# Designing a nanobody against a Sphingomonas GAF domain protein

The target is a GAF domain-containing protein from an unclassified Sphingomonas, and the sequence may cover just one of its domains. The binder is a 113-residue nanobody.

Target sequence: MKQRPTDRSEMYVLSDPRRADRPGMSVALLDDIAHVAVRALGVDVAVIVMNRSVATWNTARVGVATTADETATVPARRSALADLVHPVAADAAGFAFYAATPVRDISGLRIGTLAILSRQPRAISEEDLVTFRKIATIVEQSR

Starting nanobody: DVQLQASGGGSVQAGGSLRLSCVASQNTPRLYYMGWYRQVPGSQRERVALILLGFPRYAGSVEGRFTISRDNAKNSIYLQMNNLKPEDSAVYYCRAFVDSFYWGQGTQVTVSS

Predicted structure:
């Protein structure tokens, strides 16, 4: 079952030039989490988009991972992979499976999105959903 | 509440080896994330290695020289550090996720030229 974002506020500016050079510890962790999502869930692409701040500026931090086969077949830049967090972009890019979940802070505020994509249609088992939620929880706690 | 106890730091000549250990205080049969970070004074902590859902990941600067491993029976992870370089000198911290993130106390690694 595909899960789609229902709130256009999930579309955030991905960078602020005044903040572009901030240390990227969370980016490295987000890439690691995305890579594990690809392997643990058997998908082709995982994308994590996170906001840093809502108050004075928005800067998205983006974690991405693909399988080796996907990278070799369709090499893509980080910005192009980040766009796949949007289901319309994922569909236009030829992905047959898309699932996404909001990532929220303790107060319930949406602070990001985790999306997983596959070129082949697939079912998502109850065990896969548990794993997907665990990965999202790790992302929620990584701030 | 989980407490993490890191050990195994010390002084070594360049090219040498050290093995760090980190033990979690509670029996948590599923540790979803454990890893090692390091910090030099005046810098942010940087990721060195982690195991997430059983999959190891490494910083590029240590890949091939460092090996992370896990002993679930002992609630422990280890960082085997081979071919150490002066730039590996730092305070090393373990970190774990159980129901939230926890930090261990640091252990100093000093690599002399």
């Amino acid at each position: 079952m595909k899960q789609r974002p229902t709130d256009r506020s999930e579309m955030y500016v991905l960078s602020d030039p005044r903040r572009a050079d901030r240390p990227g510890m969370s980016v490295a962790l987000l890439d690691d989490i995305a890579h594990v999502a690809v392997r643990a869930l058997g998908v082709d692409v995982a994308v994590i988009v996170m906001n840093r701040s809502v108050a004075t500026w928005n800067t998205a931090r983006v974690g991405v991972a693909t399988t080796a086969d996907e990278t070799a077949t369709v090499p893509a830049r980080r910005s192009a992979l980040a766009d796949l967090v949007h289901p319309v972009a994922a569909d236009a890019a030829g992905f047959a499976f898309y699932a996404a979940t909001p990532v929220r802070d303790i107060s319930g505020l949406r602070i990001g999105t985790l999306a997983i994509l596959s070129r082949q249609p697939r079912a998502i088992s109850e065990e896969d959903l548990v794993t997907f939620r665990k990965i999202a929880t790790i992302v929620e706690q990584s701030r | 509440d989980v407490q993490l106890q890191a050990s195994g730091g010390g002084s070594v000549q360049a090219g040498g080896s050290l093995r760090l250990s980190c033990v979690a205080s509670q029996n948590t049969p599923r540790l979803y994330y454990m890893g090692w970070y390091r910090q030099v004074p005046g810098s942010q902590r940087e990721r060195v290695a982690l195991i997430l859902l059983g999959f190891p990941r490494y910083a590029g600067s240590v890949e091939g020289r460092f090996t992370i491993s896990r002993d679930n029976a002992k609630n422990s992870i280890y960082l085997q550090m081979n071919n150490l370089k002066p730039e590996d000198s730092a305070v090393y911290y373990c970190r774990a996720f159980v129901d939230s993130f926890y930090w261990g106390q640091g252990t100093q690694v000093t690599v002399s030229s």

The site is mostly helical, spanning target residues M25 to A40 and K134 to S142, with A20 in a loop. Numbering runs sequentially along each chain, without an antibody scheme.

All structures and outcomes here are model predictions, not experimental results. Each trial makes replacements in the best design so far, called the reference. The starting nanobody has no reliable predicted pose.

Trial 1. F55->E and R57->Y, both in CDR2, rank lower than the start. They swap an aromatic ring for an acid and a positive charge for a ring. Neither design docks convincingly, so contacts cannot explain the difference, and the start remains the reference.

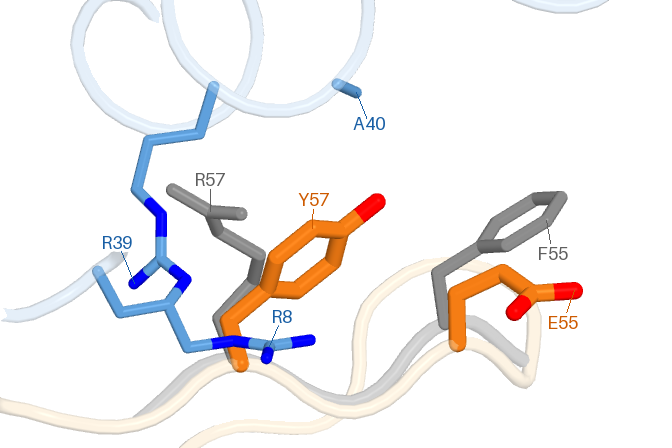
F55->E and R57->Y near target R8, R39 and A40, with old side chains gray, new ones orange and target residues blue. In every panel, a dashed line is a polar contact in that particular model; the discussion ignores those that don't recur across predictions.

Trial 2. Y32->H in CDR1, with L52->N and L53->V in CDR2, underperforms in silico. All three side chains shrink, and position 52 turns polar. Again there is no dependable pose to interpret, and the replacements are dropped.

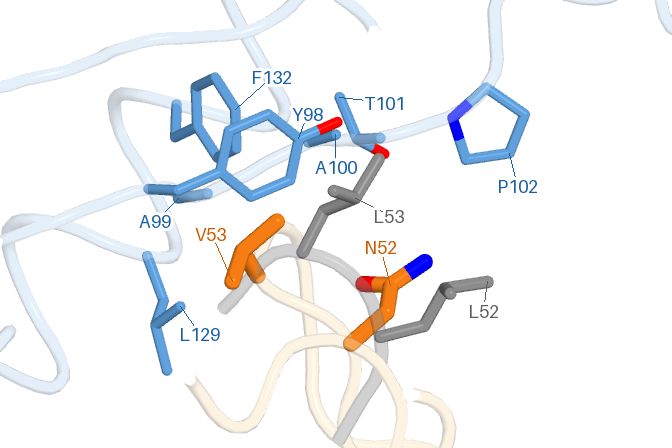
L52->N and L53->V with target Y98 to P102, L129 and F132.

Trial 3. L52->M in CDR2 and F97->Q in CDR3 are together predicted to be helpful. A credible pose appears, with M52 against target I33, V36 and I138, and Q97 against target Q141. Flexible methionine plausibly molds to this hydrophobic patch, while glutamine suits a polar neighbor. Their effects cannot be separated, and both enter the reference.

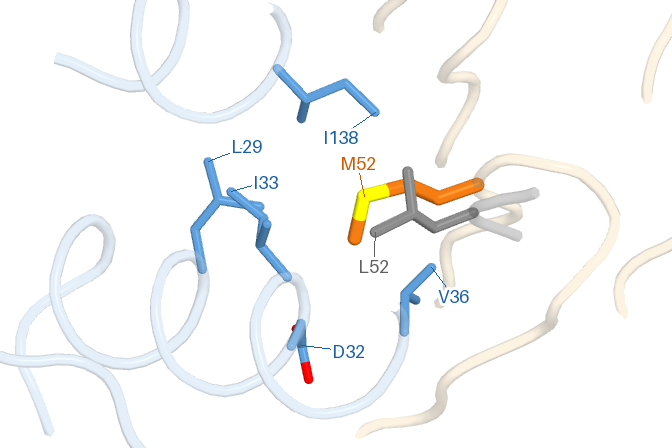
L52->M among target L29, D32, I33, V36 and I138.

Trial 4. With L50->N and R57->S in CDR2 and F101->H in CDR3, the design ranks far lower. In the reference, L50 lies against target D32, R57 forms a salt bridge to that aspartate and hydrogen-bonds to target H35, and F101 covers target Q141 and S142. The smaller, polar substitutes may fill these spaces poorly. The pose becomes uncertain, and none is kept.

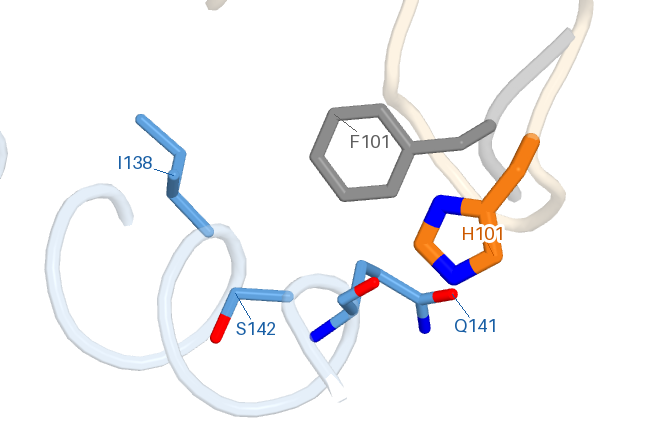
F101->H beside target I138, Q141 and S142.

Trial 5. The CDR2 replacements F55->Y, P56->T and R57->K outperform the reference by a wide margin in silico. Y55 rests on target V36, R39 and A40, as phenylalanine did. Position 56, previously without a steady contact, gains a backbone hydrogen bond to target R39, perhaps because removing proline frees the main chain. K57 still leans on target H35 but gives up arginine's hydrogen bond and salt bridge, so those appear dispensable. Elsewhere, framework R45 reaches target M25, and binder F101 adds target L29 and I138. All three replacements carry forward.

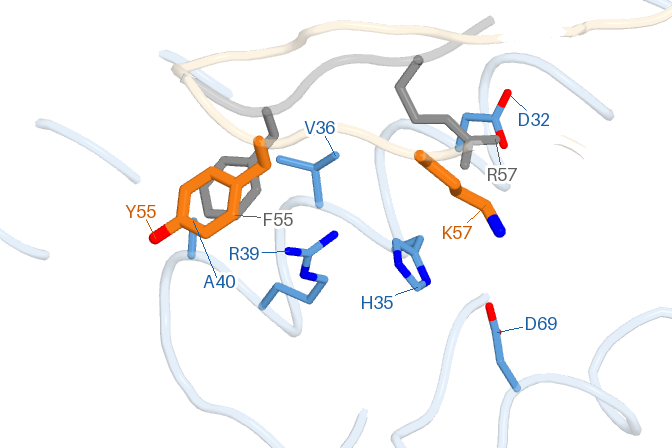
F55->Y and R57->K with target D32, H35, V36, R39 and A40.

Trial 6. T56->Y in CDR2 and D99->L in CDR3 are predicted to be very harmful. T56 made the backbone bond to target R39, while D99 only grazed target Q141. A bulky ring might disturb the former, or leucine might suit the polar edge poorly. The variant has no trustworthy pose to settle the question and is discarded.

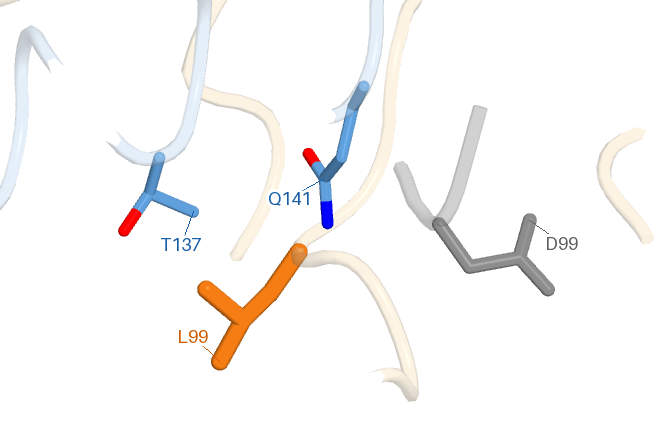
D99->L near target T137 and Q141.

Trial 7. Y32->F in CDR1, plus Y55->F and K57->P in CDR2, ranks much lower. Binder Y32 lay against target K134 and I138, Y55 against target V36, R39 and A40, and K57 against target H35. The model can no longer place the binder with confidence. Since F55 made the same contacts earlier, proline's backbone constraint is a reasonable suspect, though the lost hydroxyls may also matter. The reference stands.

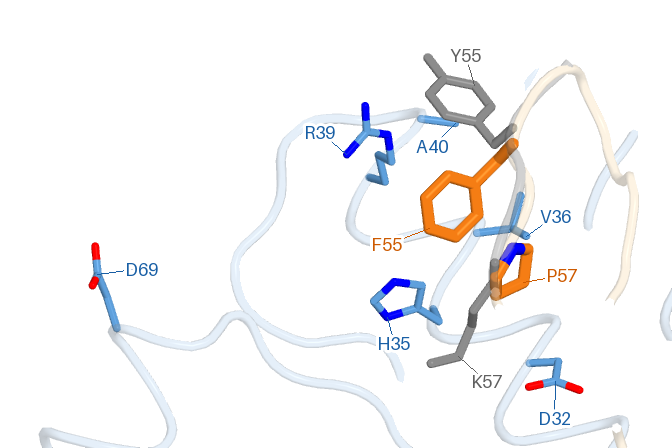
Y55->F and K57->P with target D32, H35, V36, R39 and A40.

Trial 8. In CDR3, S100->Y and F101->N underperform badly in silico. S100 hydrogen-bonded to target R19, and F101 spanned target L29, I138, Q141 and S142. Asparagine offers little of the ring's nonpolar surface, which could explain why no clear pose survives, although the larger residue at 100 may contribute. Both are dropped.

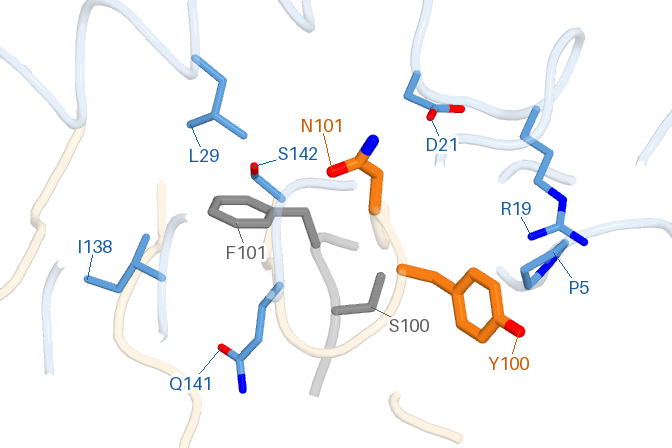
S100->Y and F101->N with target R19, L29, I138, Q141 and S142.

Trial 9. Y32->D in CDR1, with V98->S and S100->R in CDR3, ranks higher. The pose shifts. Binder D32 keeps tyrosine's contact with target I138 but loses target K134. S98 makes a backbone hydrogen bond to target Q141, which valine only brushed. R100 gives up serine's bond to target R19 and merely skims Q141, while binder M52 extends to target I135. The smaller residues may let the loops settle differently against the helices. The set becomes the reference.

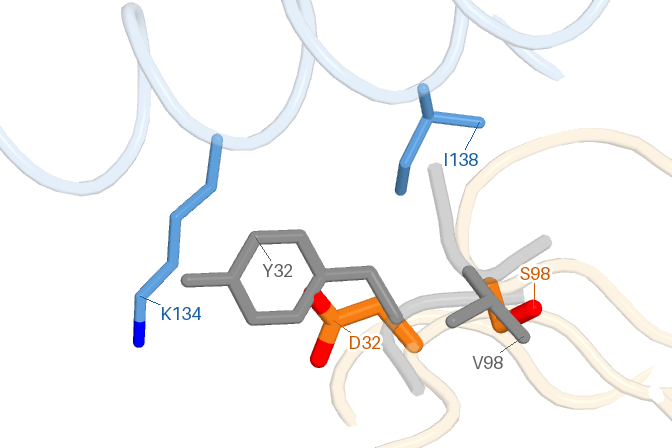
Y32->D and V98->S with target K134 and I138.

Trial 10. A large predicted setback follows Y33->N in CDR1 with S98->H and D99->E in CDR3. Y33 covered target L29, S98 made the backbone bond to target Q141, and D99 had little contact. Asparagine is probably a poor partner for leucine, and histidine may crowd the bond. Docking becomes unreliable, and the reference stays.

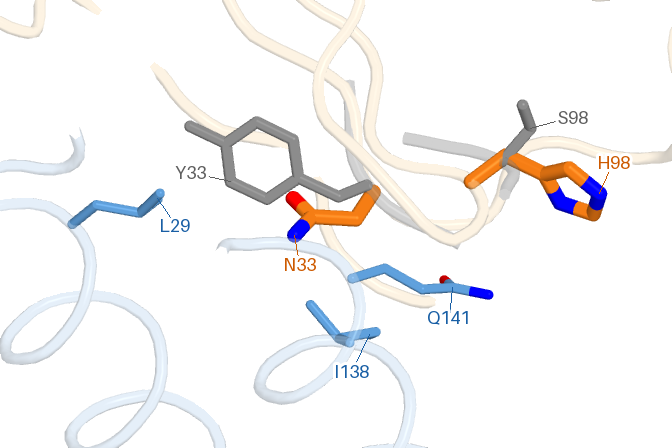
Y33->N and S98->H near target L29, I138 and Q141.

Trial 11. Y33->K in CDR1, alongside M52->Q and L53->I in CDR2, ranks far below the reference. The original residues all met hydrophobic target side chains: Y33 touched L29, M52 touched I33, V36, I135 and I138, and L53 touched I135 and I138. Burying a charge or an amide here is likely costly, and isoleucine changes the packing shape. No convincing pose remains, and nothing is kept.

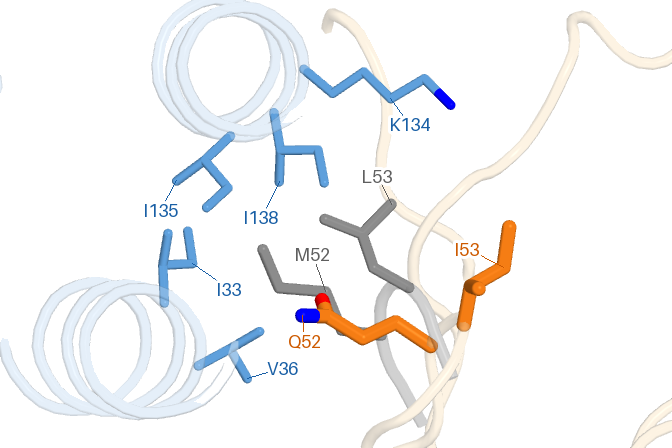
M52->Q and L53->I with target I33, V36, K134, I135 and I138.

Trial 12. The CDR3 replacements R95->T, S98->T and R100->L are predicted to be strongly harmful. R95 only brushed target G24 and L29, and R100 target Q141, so lost contacts explain little. Threonine branches like the earlier valine and might hinder the backbone bond from 98 to Q141. The pose is left in doubt, and the reference holds.

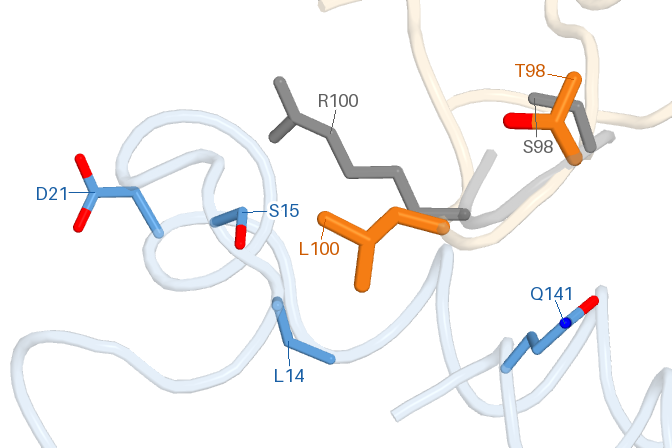
S98->T and R100->L with target L14, S15, D21 and Q141.

Trial 13. Y55->S in CDR2, with D99->E and R100->L in CDR3, greatly underperforms in silico. Serine is too small to cover target V36, R39 and A40 as the ring did, a plausible reason the pose is lost. D99 and R100 hardly touched target Q141, but both of their replacements appeared in earlier losing variants and cannot be cleared. The set is dropped.

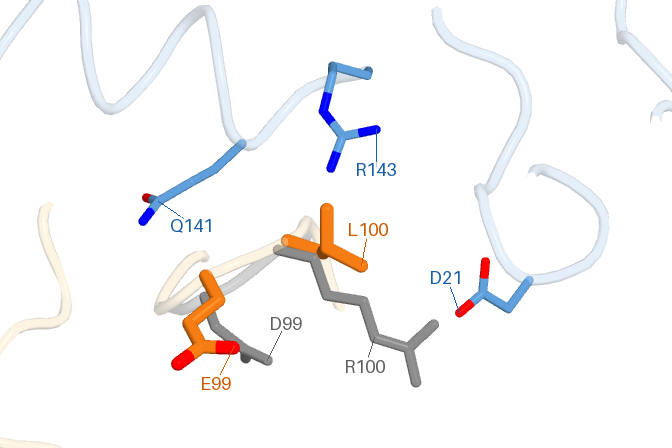
D99->E and R100->L near target D21, Q141 and R143.

Trial 14. L31->I and D32->E, both in CDR1, outperform the reference in silico. Position 31 has no steady target contact before or after, and E32 lies against target I138 just as aspartate did. The contacts do not explain the gain. Both replacements carry forward.

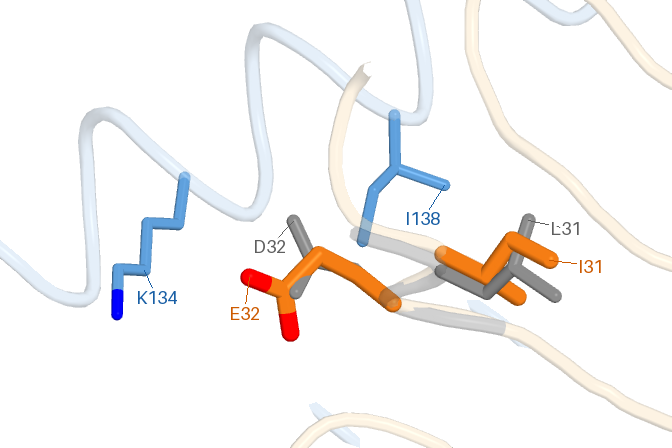
L31->I and D32->E with target K134 and I138.

Trial 15. With R95->N and F101->Y in CDR3, the design ranks much lower. R95 only grazed target L29, whereas F101 nestled among target L29, I138, Q141 and S142. Tyrosine's hydroxyl may not fit there, or R95 may help shape the loop. The variant lacks a dependable pose and is set aside.

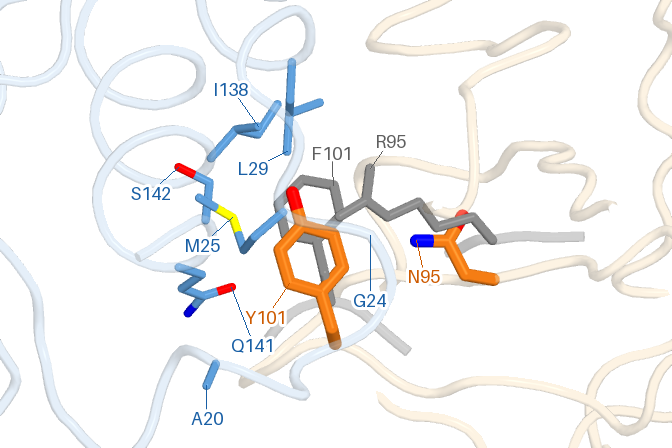
R95->N and F101->Y with target G24, M25, L29, I138, Q141 and S142.

The best design is the one from trial 14. It ranks far above the start and has a confidently predicted interface.

Final nanobody: DVQLQASGGGSVQAGGSLRLSCVASQNTPRIEYMGWYRQVPGSQRERVALIMLGYTKYAGSVEGRFTISRDNAKNSIYLQMNNLKPEDSAVYYCRAQSDRFYWGQGTQVTVSS

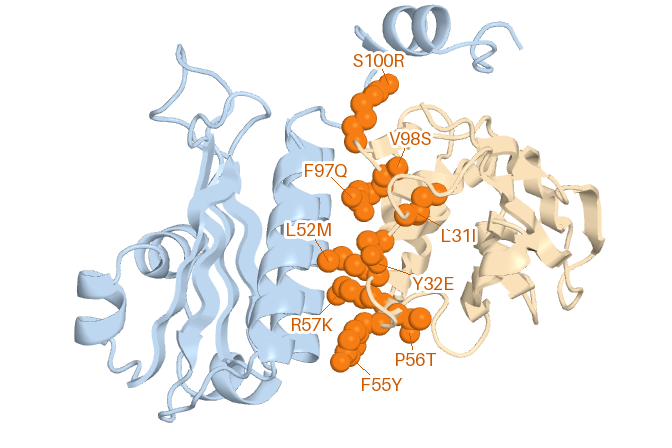
The final complex, with the target pale blue, the binder pale orange and side chains that differ from the start as orange spheres.

The predictions favor nonpolar cover for the target's hydrophobic helical surface. Binder M52 meets I33, V36, I135 and I138, supported by L53 on I135. Binder Y33 and F101 cover L29, with F101 also reaching I138, Q141 and S142. An aromatic ring at binder position 55 covers V36, R39 and A40.

Around this core, the model favors polar partners. Binder T56 makes a backbone hydrogen bond to target R39, while Q97 and S98 bond to target Q141, the latter through a backbone interaction. Binder K57 rests on target H35, and E32 on target I138. The framework contributes too: R45 and W103 contact target M25, and R47 forms a salt bridge with target D32, against which binder L50 also lies.

The predictions argue against polar substitutes at binder positions 33, 50 and 52, losing the ring at 55, proline at 57, residues larger than serine at 98, and any of the tested replacements for F101. Because every trial changes several residues at once, these preferences are inferences from combinations.